Designing an antibody Fv against Q0ATU2

The target is the protein with UniProt accession Q0ATU2: MLDKKARIRTSREYRNVFEKGKRLSGRFLIIYYVENALDNNRFGFITNKKIGMAVIRNRIKRQLRAIVREYQGQVKNKHDIVLVARAGIGKSSFEGMEKDYIAIMKKAGLFARNANKID

The starting heavy and light chains, each numbered sequentially: VH: QVQLVQSGAEVKKPGSSVKVSCKASGYTFTSYYMHWVRQAPGQGLEWIGYINPSTGYTRYNQKFKDKATITADESTNTAYMELSSLRSEDTAVYYCARGDEWYSDFDYWGQGTLVTVSS VL: DIQMTQSPSTLSASVGDRVTITCSASSDISYMHWYQQKPGKAPKLLIYDASYLESGVPARFSGSGSGTEFTLTISSLQPDDFATYYCQQYNSYPLTFGQGTKVEVK

All structures and outcomes here are computed, so each gain or loss reflects a prediction and not a laboratory measurement.

Variant 1. Q: What does light D28S+S30Y+Y52S do to the starting design? A: It brings no predicted change. Neither the start nor this variant settles into a reliable position on the target, so there are no contacts to interpret. The start remains the incumbent, the best design so far.

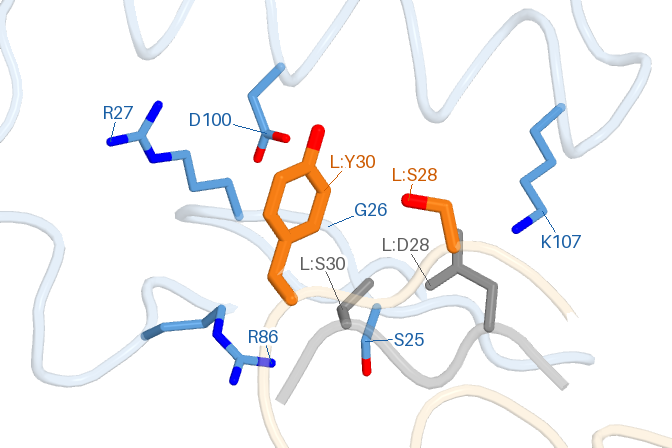
Light S30Y and D28S are shown with target S25, G26, R27, R86, D100 and K107, with old side chains in gray, new ones in orange and target residues in blue. Each close-up shows one of several predicted models, with close polar atoms joined by dashes; the text goes by what most predictions agree on, which may be fewer bonds.

Variant 2. Q: How does heavy F106M+Y108V with light S92D fare? A: The prediction stays just as poor. Removing aromatic rings from CDR-H3 and adding an acid to CDR-L3 leaves the docking uncertain, and nothing is kept.

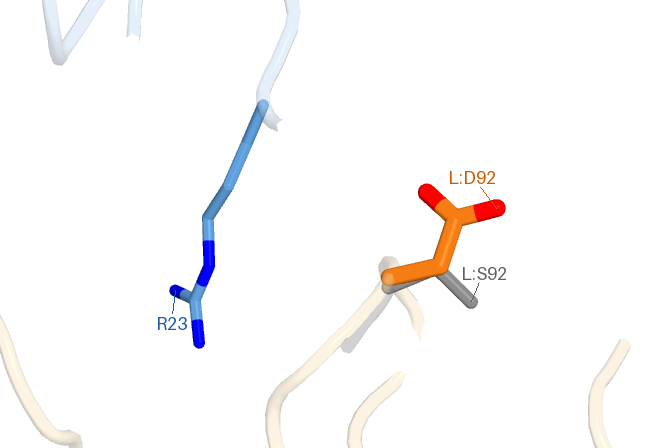
Light S92D is shown with target R23.

Variant 3. Q: What about heavy Y33T alone? A: Again the prediction is no better. With either tyrosine or the smaller threonine at this CDR-H1 position, the Fv has no convincing placement, so the trial says little about which residue suits it.

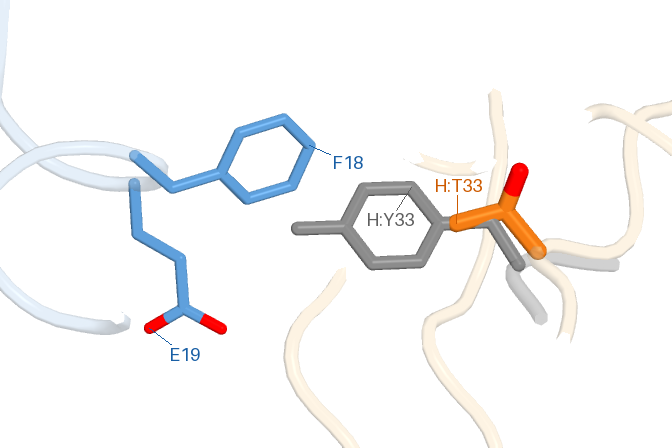
Heavy Y33T is shown with target F18 and E19.

Variant 4. Q: What follows from heavy G99T+D105Y+F106M with light S92E? A: The result is a large predicted gain, and this becomes the incumbent. A defined interface now appears, in which heavy Y105 in CDR-H3 hydrogen-bonds to target N48 and lies against target K50. Tyrosine suits such a pair, offering a polar group to the amide and a flat ring to the lysine's carbon chain. Heavy T99 and M106 make no lasting contact, and light E92 only grazes target R23. The contacts point toward heavy Y105, but this trial cannot separate the four substitutions.

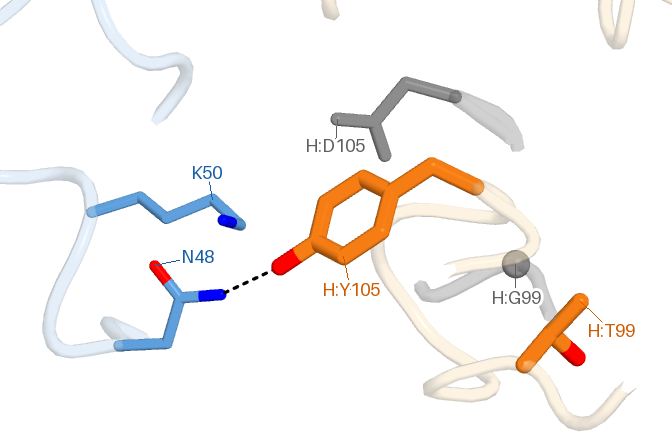
Heavy D105Y and G99T are shown with target N48 and K50.

Variant 5. Q: Where does heavy N52E+Y105K with light D49W lead? A: It leads to a large predicted loss, and the docking becomes unreliable again. In the incumbent, heavy N52 in CDR-H2 hydrogen-bonds to target R15 and E19, heavy Y105 meets target N48 and K50, and light D49 in CDR-L2 forms a salt bridge with target R86. The variant would put an acid near target E19 and a base near target K50, while depriving target R86 of its partner. Any of these could be responsible.

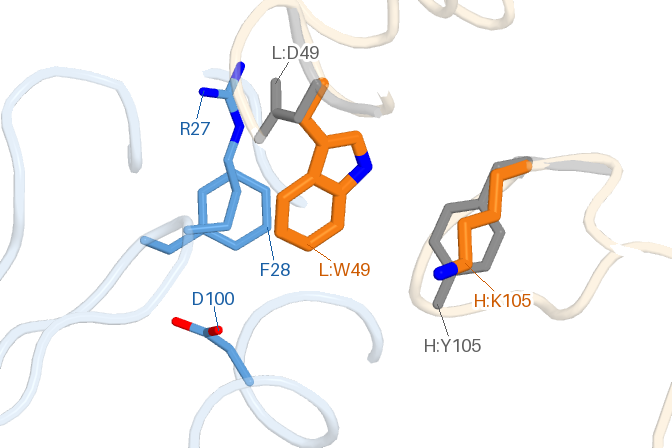
Light D49W and heavy Y105K are shown with target R27, F28 and D100, with the old binder laid onto the new pose.

Variant 6. Q: What is the effect of heavy S104G+Y108V with light D28S? A: A large predicted gain makes this the new incumbent. None of these positions holds a steady contact with the target before or after, although elsewhere heavy Y50 now rests against target F18. Direct contacts therefore explain little. Glycine may let CDR-H3 adopt a better backbone shape, but that is an inference, and no substitution is tested alone.

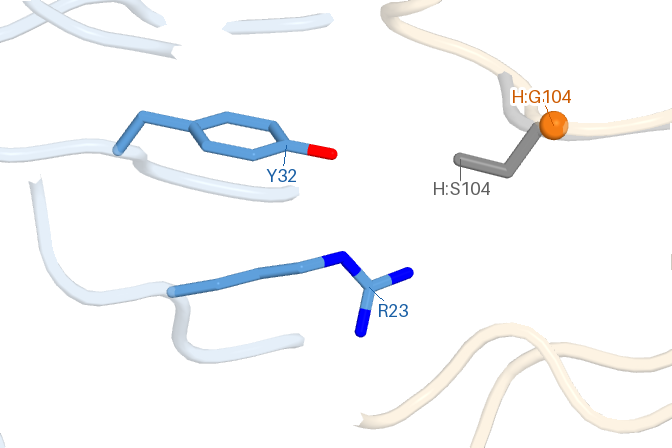
Heavy S104G is shown with target R23 and Y32.

Variant 7. Q: How does the design respond to heavy N52Q+Y103F with light Y48E+N91W? A: It suffers a large predicted loss. Heavy Q52 leans on target R15 but lacks the asparagine's hydrogen bonds to target R15 and E19, and heavy T30, S31 and Y33 also lose contacts with that arginine. Heavy F103 still lies against target I46, N48 and V84, but has no hydroxyl and loses the bond to the backbone of target A85. There are new contacts too: light E48, in the framework, forms a salt bridge with target K50, and light W91 spreads over target R23, L24, S25 and I30. These apparently fail to offset the broken hydrogen bonds.

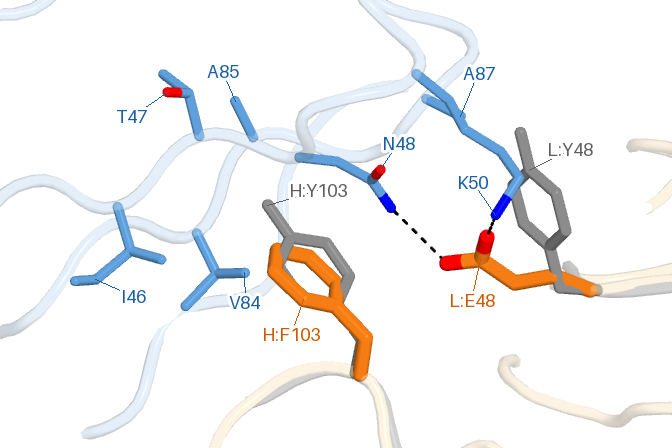
Heavy Y103F and light Y48E are shown with target I46, T47, N48, K50, V84, A85 and A87.

Variant 8. Q: What happens with light S28E+E92D? A: The prediction is essentially level, and the incumbent stays. Light position 28 remains without a stable contact, and light D92 merely brushes target R23. A few contacts appear elsewhere, including a backbone hydrogen bond from light N91 to target R23, without evident benefit. Extra negative charge seems to offer little when it finds no partner, even on a target this basic.

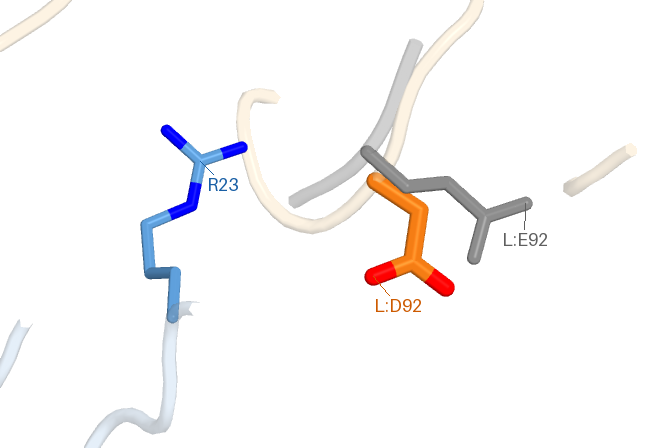
Light E92D is shown with target R23.

Variant 9. Q: And heavy T30D with light E92D? A: There is no appreciable predicted gain or loss, and neither is kept. Heavy position 30 in CDR-H1 bonds to target R15 through its backbone, which aspartate supplies as well as threonine does. In CDR-L3, light N91 gains a backbone hydrogen bond to target R23 as light Y90 loses one, plausibly an even trade.

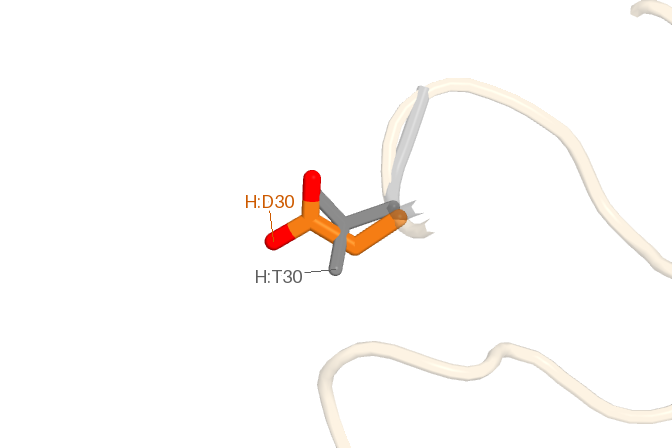
Heavy T30D is shown, with no target residue near enough to be drawn.

Variant 10. Q: What comes of heavy T30Q+Y32D+W102M with light Y31R? A: The predicted loss is large, and no dependable placement survives. In the incumbent, heavy W102 in CDR-H3 nestles among target Y14, F18, Y32, I46, V82 and V84, a hydrophobic patch that methionine would probably fill less well. Light Y31 lies on target I30, where arginine would bring charge to a nonpolar surface. Heavy T30 and Y32 meet target R15 only through backbone or at a glance. The tryptophan and the light-chain tyrosine are the likelier losses to matter, though neither is isolated.

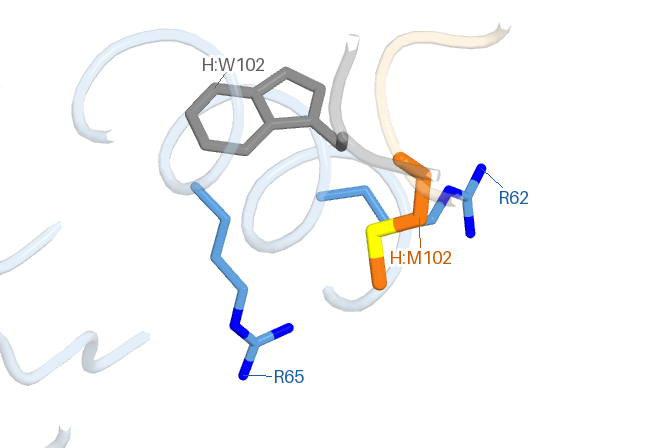
Heavy W102M is shown with target R62 and R65, with the old binder laid onto the new pose.

Variant 11. Q: How does heavy Y32E with light S30G+Y90F+N91D+E92S compare? A: It gives a slight predicted gain and takes over as incumbent. Light F90 keeps its backbone hydrogen bond to target R23 and now also presses against that residue and target F18, as suits a nonpolar ring. Light D91 adds a backbone bond to target R23. Light G30 gives up the serine's bond to target S25 but retains the backbone bond to target R86, while light D49 gains one to the backbone of target A87. Heavy E32 and light S92 barely reach the target. The small benefit belongs to the set as a whole.

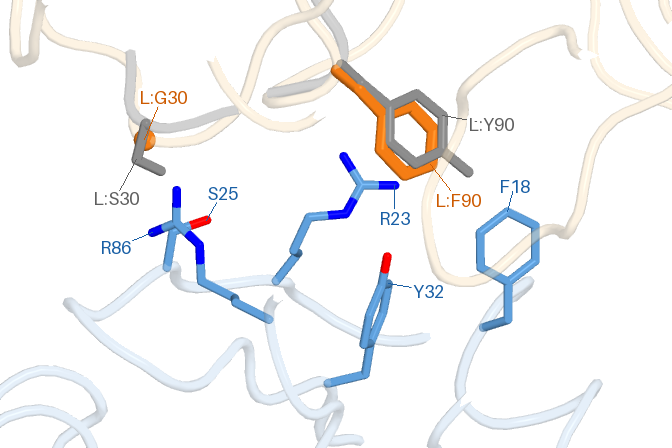
Light Y90F and S30G are shown with target F18, R23, S25, Y32 and R86.

Variant 12. Q: What does heavy R59K+W102A do? A: It produces a predicted loss. Heavy A102 preserves the backbone hydrogen bond to target Y32 and still touches target F18 and V84, but cannot span the rest of the hydrophobic patch. Heavy Y33, heavy Y50 and light F90 also come away from target F18. In CDR-H2, heavy K59 loses the arginine's bond to the backbone of target E19. The tryptophan probably helps organize the surrounding rings, although the lysine may share the blame.

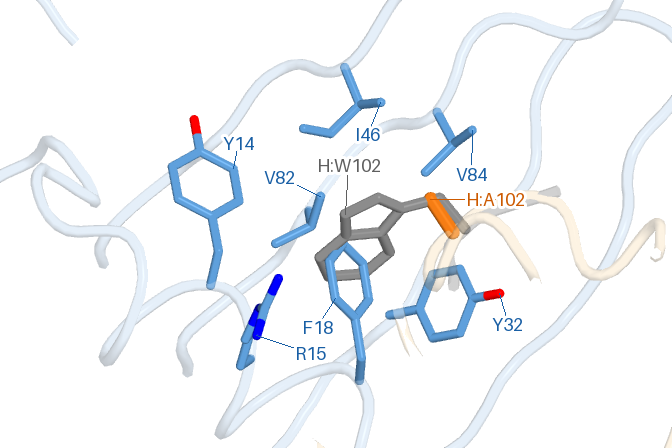
Heavy W102A is shown with target Y14, R15, F18, Y32, I46, V82 and V84.

Variant 13. Q: What results from heavy Y105D alone? A: This is a predicted loss. Aspartate forms a salt bridge with target K50, but gives up the tyrosine's packing there and its hydrogen bond to target N48. Heavy S31, Y33 and N52 also lose contacts with target R15, suggesting a shift across the interface. Because the substitution stands alone, it shows that the prediction prefers tyrosine here to a complementary charge.

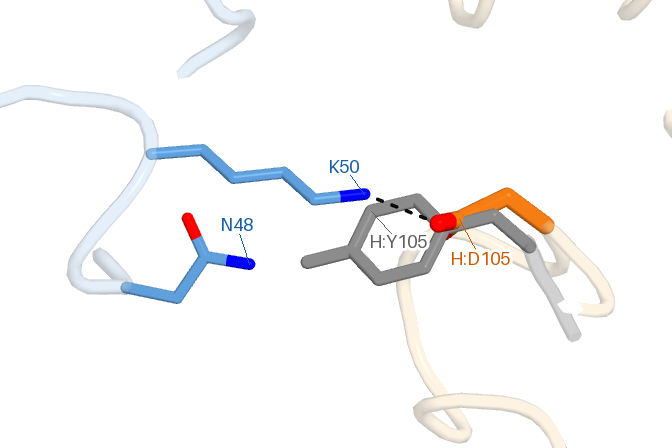
Heavy Y105D is shown with target N48 and K50.

Variant 14. Q: How does light F90Y+D91Y turn out? A: The prediction hardly moves, and the incumbent stands. Both positions keep their backbone hydrogen bonds to target R23. Light Y91 gains contact with target S25, while light Y90 leaves target F18 and light D49 loses its bond to target A87. Reliance on backbone bonds may explain why these positions tolerate the exchange.

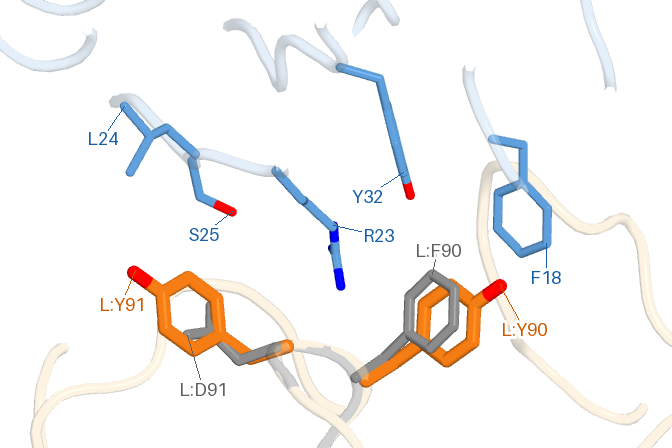
Light F90Y and D91Y are shown with target F18, R23, L24, S25 and Y32.

The best design overall is variant 11, a large predicted gain over the start, with a confidently modelled interface. It accumulates variants 4, 6 and 11, giving heavy Y32E+G99T+S104G+D105Y+F106M+Y108V and light D28S+S30G+Y90F+N91D, with light position 92 back at serine.

Its sequences are: VH: QVQLVQSGAEVKKPGSSVKVSCKASGYTFTSEYMHWVRQAPGQGLEWIGYINPSTGYTRYNQKFKDKATITADESTNTAYMELSSLRSEDTAVYYCARTDEWYGYMDVWGQGTLVTVSS VL: DIQMTQSPSTLSASVGDRVTITCSASSSIGYMHWYQQKPGKAPKLLIYDASYLESGVPARFSGSGSGTEFTLTISSLQPDDFATYYCQQFDSYPLTFGQGTKVEVK

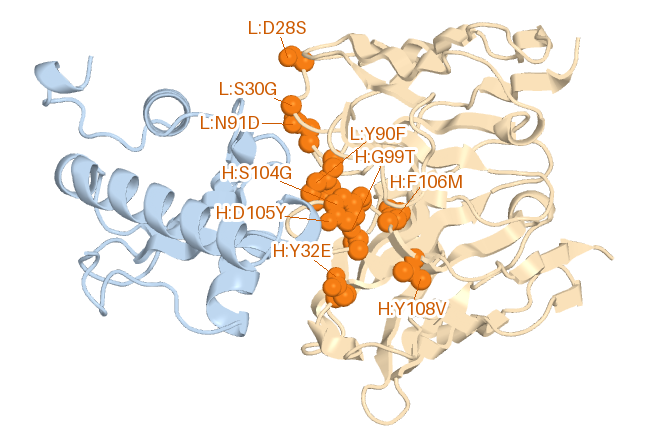
The whole final complex is shown with the target in pale blue, the binder in pale orange and the side chains that differ from the start as orange spheres.

Against this target, the predictions favor an aromatic CDR-H3. Heavy W102 covers the hydrophobic patch around target F18, I46 and V84, heavy Y103 combines packing with hydrogen bonds to the target backbone, and heavy Y105 engages target N48 and K50. Of these, only the last is supported by a single substitution. Glycine at heavy 104 accompanies a large gain, perhaps by shaping the loop.

Around that core, the predictions favor well-placed polar partners: heavy N52 and Y33 at target R15 and E19, and the acids heavy E101, light D49 and light E54 opposite target R15, R86 and K50, respectively. Light Y31 and Y48 add ring surfaces. Heavy 30 and light 90 and 91 bond through their backbones and accept some variation. The changes to avoid appear to be shrinking the central aromatics, disturbing the hydrogen bonds around target R15, and trading a well-seated tyrosine for a salt bridge.